# Editing a nanobody against a Clostridium PepSY domain-containing protein

The target is a PepSY domain-containing protein from Clostridium: MNNKQTPIRNIGGATEEQGKIISVDQAKEIALKHANLTSDQVTFGKSELDFDDGIQKYYIEFYYNNREHSFEIDANTGKVLANEKD

Starting nanobody, numbered sequentially rather than by an antibody scheme: QVQLQESGGGLVQAGGSLRLSCAASGTLRNFNRMGWYRQAPGKEREFVATIFISGSANYADSVKGRFTISRDNAKNTVYLQMNSLKPEDTAVYYCAVNLFGSGVGKIRFRYWGQGTQVTVSS

Backbone model:
Amino acid sequence: MNNKQTPIRNIGGATEEQGKIISVDQAKEIALKHANLTSDQVTFGKSELDFDDGIQKYYIEFYYNNREHSFEIDANTGKVLANEKD
Amino acid sequence: QVQLQESGGGLVQAGGSLRLSCAASGTLRNFNRMGWYRQAPGKEREFVATIFISGSANYADSVKGRFTISRDNAKNTVYLQMNSLKPEDTAVYYCAVNLFGSGVGKIRFRYWGQGTQVTVSS
Repeated sequence: MNNKQTPIRNIGGATEEQGKIISVDQAKEIALKHANLTSDQVTFGKSELDFDDGIQKYYIEFYYNNREHSFEIDANTGKVLANEKD
Repeated sequence: QVQLQESGGGLVQAGGSLRLSCAASGTLRNFNRMGWYRQAPGKEREFVATIFISGSANYADSVKGRFTISRDNAKNTVYLQMNSLKPEDTAVYYCAVNLFGSGVGKIRFRYWGQGTQVTVSS
């Protein structure tokens, strides 16, 4: 199954107003930092890039101690917009 | 089972202000985001403003600087303060809310209110 959520961003190439978005790996690191965890402590689940409500954002899942952590992260700024621990 | 009720719409002259409210019932969970959308006659529904549980907000370009979204998590209620209203703001305004999905889903559930009419006369 192909993943079509690859950023094209290029939104904005080098000179465009939209600029580059952060990478999925940067978004994962932001989520880990927010949870005060490191990558070797977790198992990543779903990672998706969406555009909705005028904002481009990542959805990041990981599991720690059998609990799911979920994040929405602004793809342009890296700000954590929402998070939830199952 | 989530139910949304908008209020605060009405008729106002251009340059005036209105404040919309939308109260959610049927769940004790707070929503990861809450937002406002509008539909003018003969047009598609369009995004107006959204606010995330973190407090971060985003606005359509046509309303930036005039509209302010806010939320009260204790009441599960979202508000839209609309200032400097223009005739082109005339529409039915809908609130909508999202919950994180569980299991295999991402954000799966967006619930919509019934809408409240805002009419801005010139």

Every structure and change in binding described here is a computed prediction, not a measurement.

1. What does Arg110Ser do to the starting nanobody? Arg110, in CDR3, forms salt bridges with target Asp52 and Asp53. The edit is predicted to be severely damaging, so the starting design remains the reference, the best design so far, on which each mutant is built. No reliable complex emerges, probably because serine has neither the charge nor the reach to engage the two aspartates.

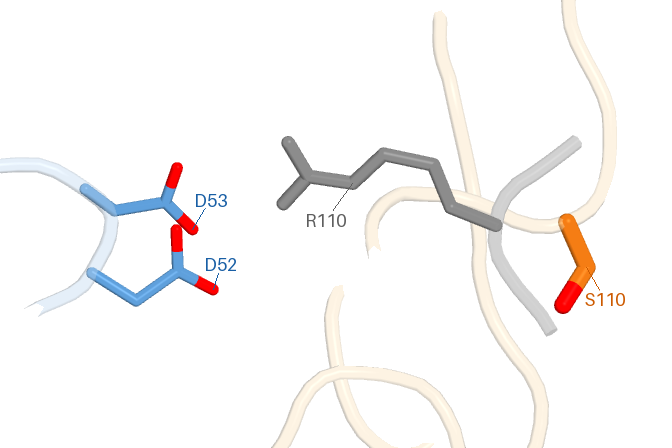
Arg110Ser beside target Asp52 and Asp53, with the old side chain in gray, the new one in orange and target residues in blue. In every panel, a dashed line is a polar contact in that particular model; the discussion ignores those that don't recur across predictions.

2. How does Phe52Leu + Phe100Met fare? Phe52 in CDR2 rests against target Ile55, Lys57 and Leu81, while Phe100 in CDR3 lies among target Tyr59, Ser70, Glu72, Ala82, Asn83 and Glu84. This mutant is a far poorer predicted binder and cannot be placed with confidence. Both replacements are hydrophobic, which suggests that ring shape matters at one or both sites.

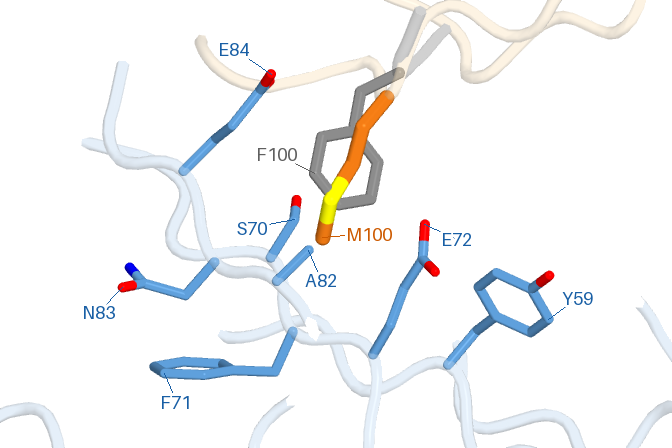
Phe100Met among target Tyr59, Ser70 to Glu72 and Ala82 to Glu84.

3. What follows from Ile53Leu + Lys106Ser? Ile53 in CDR2 touches target Ala82, and Lys106 in CDR3 pairs with target Glu48 and leans on Tyr59. The combination is predicted to be advantageous and becomes the reference. Leu53 keeps the Ala82 contact and adds a backbone-to-backbone hydrogen bond with target Leu81, while Ser106 has no lasting partner. Leucine branches farther from the backbone and may let the chains draw together, although this mutant cannot apportion the credit.

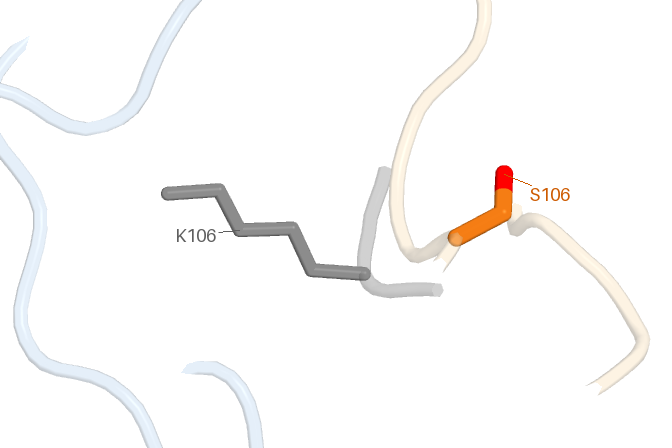
Lys106Ser, with the earlier binder laid onto the mutant's pose and no target residue near enough to draw.

4. Does Thr50Val make a difference? Thr50 in CDR2 sits against target Asp53. The edit is predicted to be tolerated, with about the same standing as the reference, and is not carried forward. Val50 keeps the contact, though binder Tyr37 stops packing against that aspartate. Valine's similar size and shape probably let it stand in for threonine.

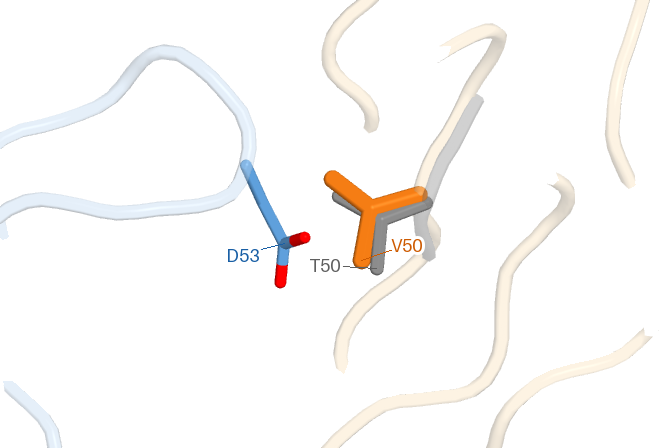
Thr50Val next to target Asp53.

5. What happens with Leu53Tyr? Binder Leu53 bonds through its backbone to target Leu81 and touches Ala82. Tyrosine is expected to hurt badly, and leucine stays. The mutant has no dependable pose, perhaps because a bulky ring cannot fit where the two backbones come so close.

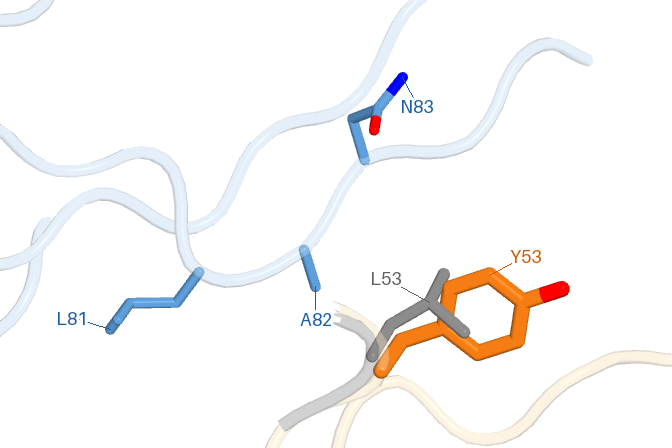
Leu53Tyr beside target Leu81, Ala82 and Asn83.

6. What is the effect of the hydroxyl added by Phe100Tyr? In the reference, binder Phe100 is surrounded by target Tyr59, Ser70 to Glu72 and Ala82 to Glu84. The result is a much poorer predicted binder, with no convincing placement on the target. The site seems to fit phenylalanine closely, leaving the hydroxyl either no room or no hydrogen-bond partner.

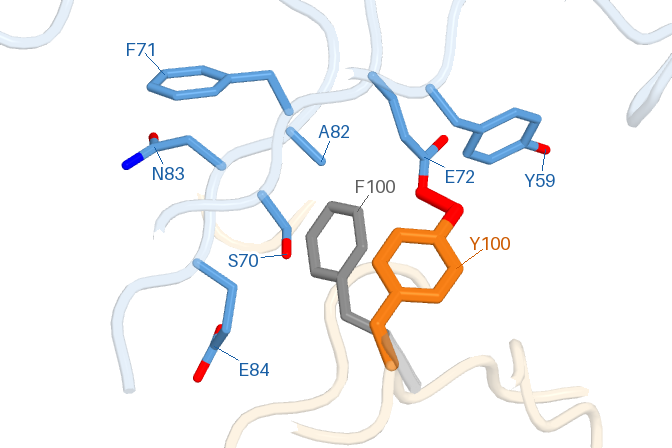
Phe100Tyr with target Tyr59, Ser70 to Glu72 and Ala82 to Glu84.

7. How does Ser56Asp compare with the reference? Ser56 in CDR2 only grazes target Lys79 and Leu81. The edit is expected to help, and this mutant takes over as the reference. Asp56 packs against both residues and forms a salt bridge with Lys79. The gain likely comes from turning a marginal contact into a pairing of opposite charges.

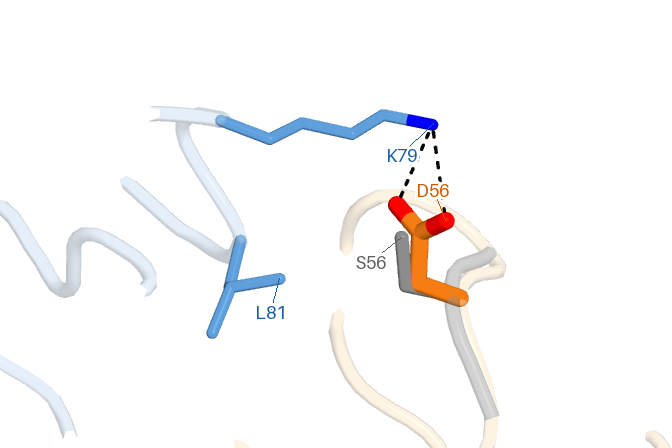
Ser56Asp beside target Lys79 and Leu81.

8. Does Val104Thr change anything? Val104 in CDR3 makes only glancing contact with target Lys46. Threonine is predicted to be tolerated, with no clear gain, so the reference keeps valine. Thr104 brushes target Lys46, Glu61 and Tyr63, and elsewhere binder Thr50 gains a hydrogen bond to target Asp53. Position 104 appears too loosely engaged for this small change to matter.

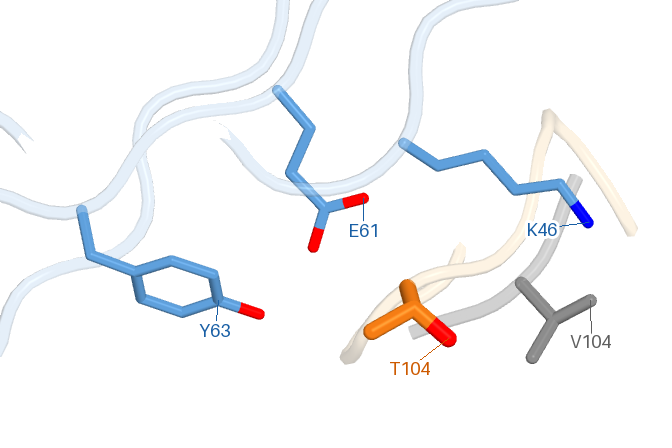
Val104Thr near target Lys46, Glu61 and Tyr63, with the earlier binder laid onto the mutant's pose.

9. What comes of Asn32Lys? Asn32 in CDR1 hydrogen-bonds to target Glu72. The edit is predicted to be highly damaging and leaves no trustworthy model of the complex. Lysine could in principle pair with a glutamate, but its length may be unsuitable where a short amide already reaches.

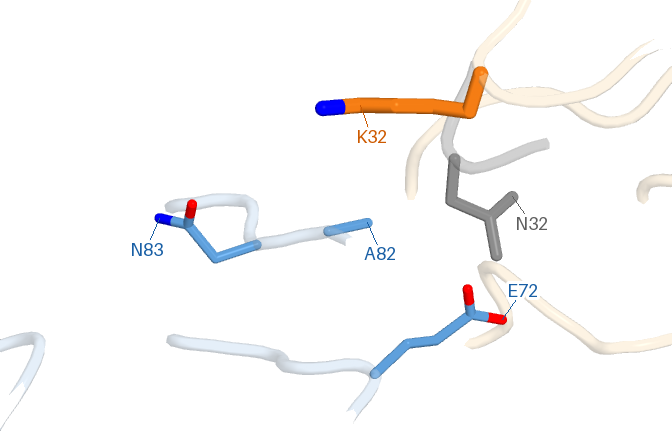
Asn32Lys with target Glu72, Ala82 and Asn83.

10. And what about Asn32Lys + Phe52Trp? Binder Asn32 bonds to target Glu72, and binder Phe52 lies against target Ile55, Lys57 and Leu81. Together the edits are expected to hurt greatly, and the binder's position becomes uncertain. Since Asn32Lys alone causes a large predicted loss, all that can be said of tryptophan is that it does not rescue it.

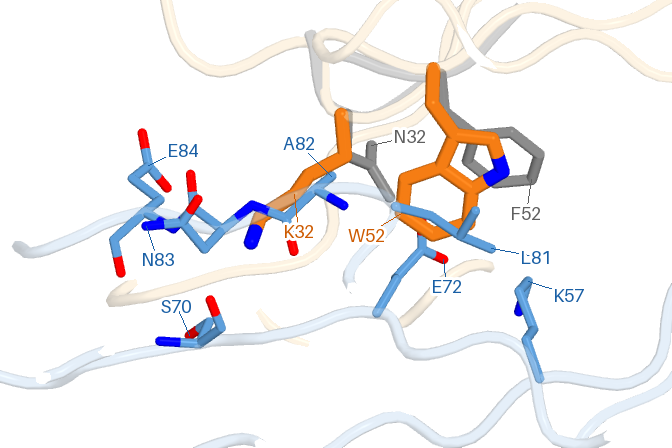
Asn32Lys + Phe52Trp laid onto the reference pose, with target residues including Lys57, Glu72 and Leu81.

11. How does CDR2 respond to Ser54Asn + Asp56Arg? Binder Ser54 packs against target Leu81 and hydrogen-bonds to its backbone, while binder Asp56 touches Leu81 and pairs with target Lys79. Compared with the reference, this is a far poorer predicted binder, lacking a reliable pose. Arginine may repel Lys79, and the larger asparagine may disturb the backbone pairing, but the two effects cannot be separated.

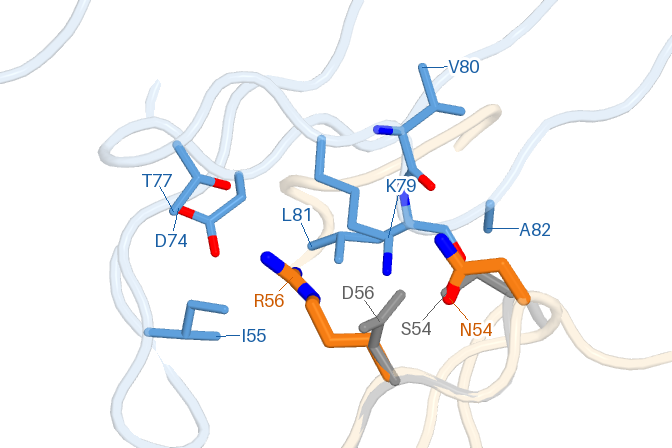
Ser54Asn + Asp56Arg laid onto the reference pose, with target residues including Ile55 and Lys79 to Ala82.

12. What does a ring do in Asn32Tyr? The asparagine of the reference supplies a hydrogen bond to target Glu72. Tyrosine is predicted to be very damaging. Tyr32 holds no consistent contact with the target, although binder Thr50 gains a hydrogen bond to target Asp53. Taken with the lysine result, this suggests that position 32 needs a compact polar side chain.

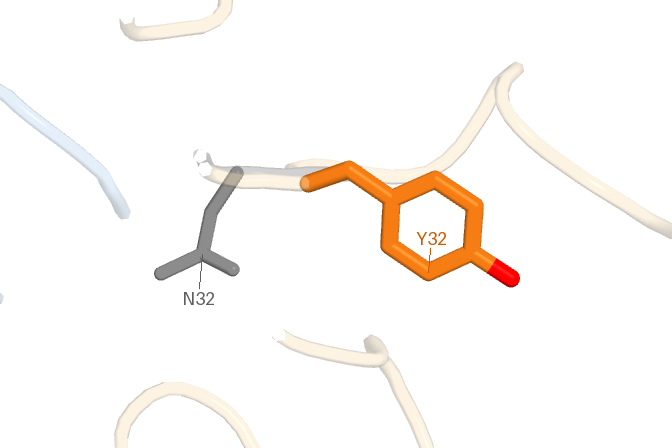
Asn32Tyr, with the earlier binder laid onto the mutant's pose and no target residue within drawing range.

13. Where does Ser54Asp + Asp56Pro lead? Binder Ser54 bonds to the backbone of target Leu81, and binder Asp56 makes the salt bridge to target Lys79. The pair is expected to hurt severely, and no well-defined complex results. Proline removes the charge at 56 and restricts the backbone, while aspartate at 54 cannot donate a side-chain hydrogen bond as serine can. Either could be responsible.

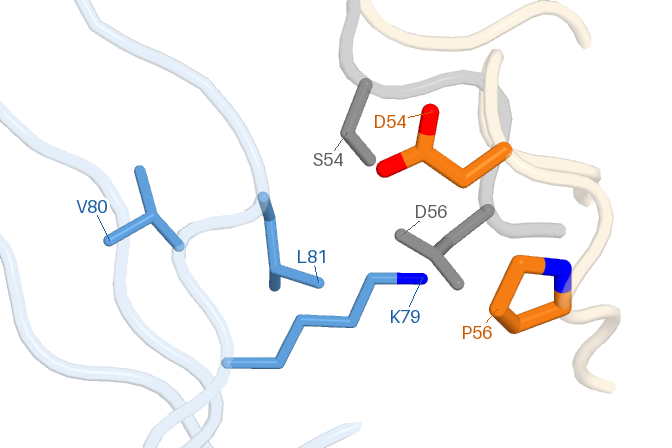
Ser54Asp + Asp56Pro beside target Lys79, Val80 and Leu81.

14. How does Phe52Leu + Phe100Pro turn out? Binder Phe52 contacts target Ile55, Lys57 and Leu81, and binder Phe100 covers the patch around target Tyr59, Glu72 and Ala82. The mutant is a much poorer predicted binder whose placement is unresolved. Lost aromatic packing is a plausible cause, and proline may also reshape CDR3.

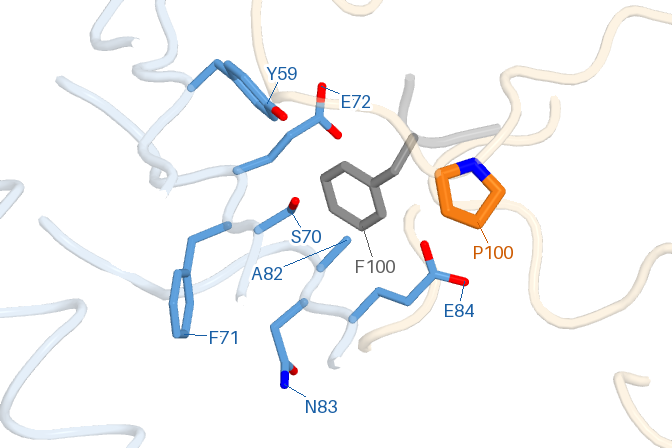
Phe100Pro laid onto the reference pose, with target Tyr59, Ser70 to Glu72 and Ala82 to Glu84.

15. What is the outcome of Asp56Ile + Gly103Pro? Binder Asp56 pairs with target Lys79 and touches Leu81, while Gly103 in CDR3 makes a backbone hydrogen bond to target Lys46. These edits are predicted to be damaging and are not kept. Ile56 still packs against Lys79 and Leu81 but has no salt bridge, Pro103 has no stable contact, and binder Phe52 gains packing with target Glu72. The loss of either polar link, or both, could explain the decline.

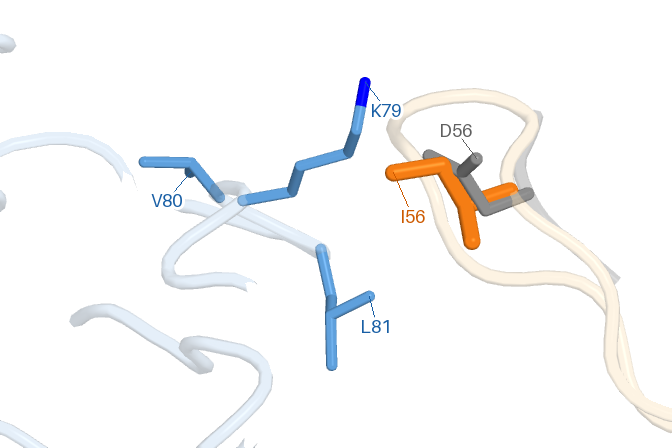
Asp56Ile beside target Lys79, Val80 and Leu81.

16. Does Arg108His matter? Arg108 in CDR3 has no persistent contact with the target. The mutant is a better predicted binder and becomes the reference. His108 packs against target Tyr59. Elsewhere in the binder, Arg33 gains packing with target Lys57, Thr50 a hydrogen bond to target Asp53, and Gly105 a backbone hydrogen bond to target Lys46. A compact ring may settle against the tyrosine more readily than a long, flexible arginine does, helping to seat the loop.

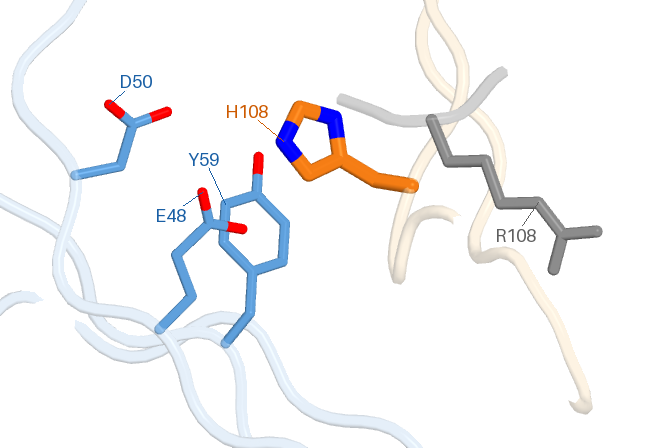
Arg108His near target Glu48, Asp50 and Tyr59, with the earlier binder laid onto the mutant's pose.

17. What does Phe52Leu + Phe100Thr do in this setting? Binder Phe52 now lies against target Lys57, Glu72 and Leu81, and binder Phe100 still covers the patch around target Tyr59 and Ala82. The combination is expected to hurt a great deal and yields no credible pose. Threonine is probably too small to replace the ring, but Phe52Leu is not examined alone, so its share is unknown.

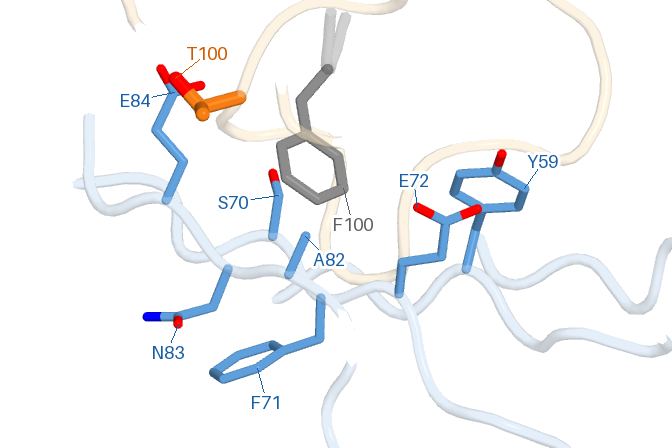
Phe100Thr laid onto the reference pose, with target Tyr59, Ser70 to Glu72 and Ala82 to Glu84.

18. What happens when Leu53Ile restores the starting residue? Binder Leu53 touches target Ala82 and shares a backbone hydrogen bond with target Leu81. The reversal is predicted to be strongly damaging, so leucine remains. Ile53 keeps the packing but loses the hydrogen bond. Binder Arg33 also loses its packing with target Lys57, as does binder Ile107 with target Glu48. This single edit isolates the value of leucine and supports the idea that branching next to the backbone hinders the pairing.

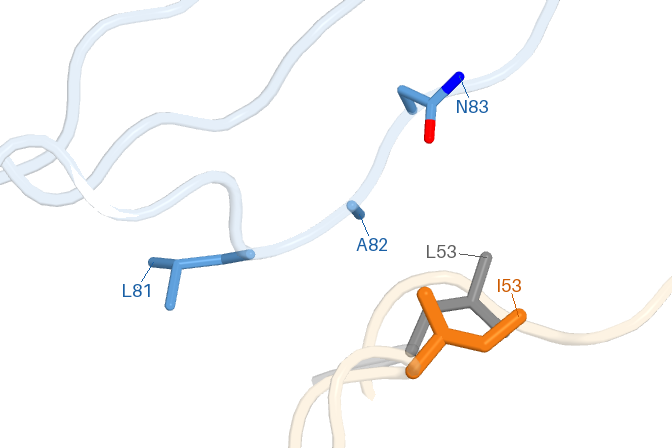
Leu53Ile beside target Leu81, Ala82 and Asn83.

19. How does Ser106Asp fare? Binder Ser106 makes only faint contact with target Lys46. This mutant is a poorer predicted binder, and serine stays. Asp106 finds no steady partner, binder Gly105 loses its hydrogen bond to Lys46, and binder Ile107 no longer packs against target Lys46 and Glu48. A new hydrogen bond from binder His108 to target Asp50 and a salt bridge from binder Arg110 to target Asp52 do not make up the difference. Repulsion from Glu48 may be shifting the loop.

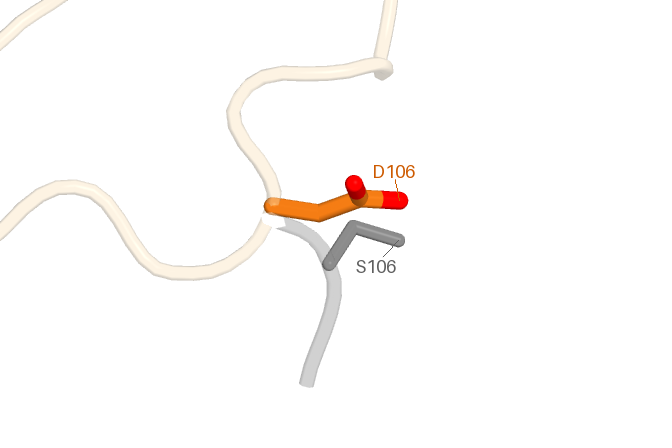
Ser106Asp, with the earlier binder laid onto the mutant's pose and no target residue close enough to show.

The best design overall carries Ile53Leu + Ser56Asp + Lys106Ser + Arg108His. It is a far better predicted binder than the starting nanobody, and its interface is modelled with confidence.

Its sequence is: QVQLQESGGGLVQAGGSLRLSCAASGTLRNFNRMGWYRQAPGKEREFVATIFLSGDANYADSVKGRFTISRDNAKNTVYLQMNSLKPEDTAVYYCAVNLFGSGVGSIHFRYWGQGTQVTVSS

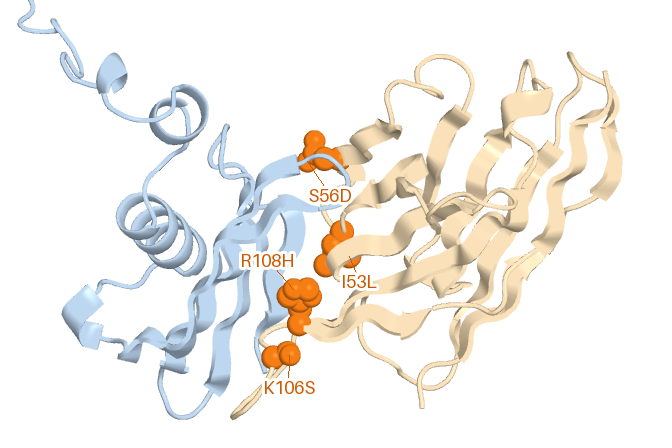
The whole final complex, with the target in pale blue, the binder in pale orange and side chains that differ from the start as orange spheres.

What does this target want from a binder? On the face of its strands, the predictions favor rings: Phe100 among target Tyr59, Ser70 to Glu72 and Ala82 to Glu84, and His108 against Tyr59. They also favor keeping binder Phe52 against target Lys57, Glu72 and Leu81, although that evidence comes only from paired edits. Along target Lys79 to Ala82, they favor a CDR2 that pairs backbones with Leu81 through Leu53 and Ser54, and that offers the negative charge of Asp56 to Lys79.

Around target Asp52 and Asp53, the modelled interface uses the positive charges of binder Arg33 and Arg110, supported by Tyr37, Phe47, Thr50 and Asn58. Target Glu72 is best served by the short, polar Asn32 among the residues tried, and target Glu84 pairs with binder Arg29. Binder Gly103, Gly105 and Ile107 hold CDR3 against target Lys46.

The predictions tolerate swaps between threonine and valine at binder positions 50 and 104. They argue against removing the charge at 110, placing a long or bulky residue at 32, using isoleucine or tyrosine at 53, putting aspartate at 106, or adding even a hydroxyl to Phe100.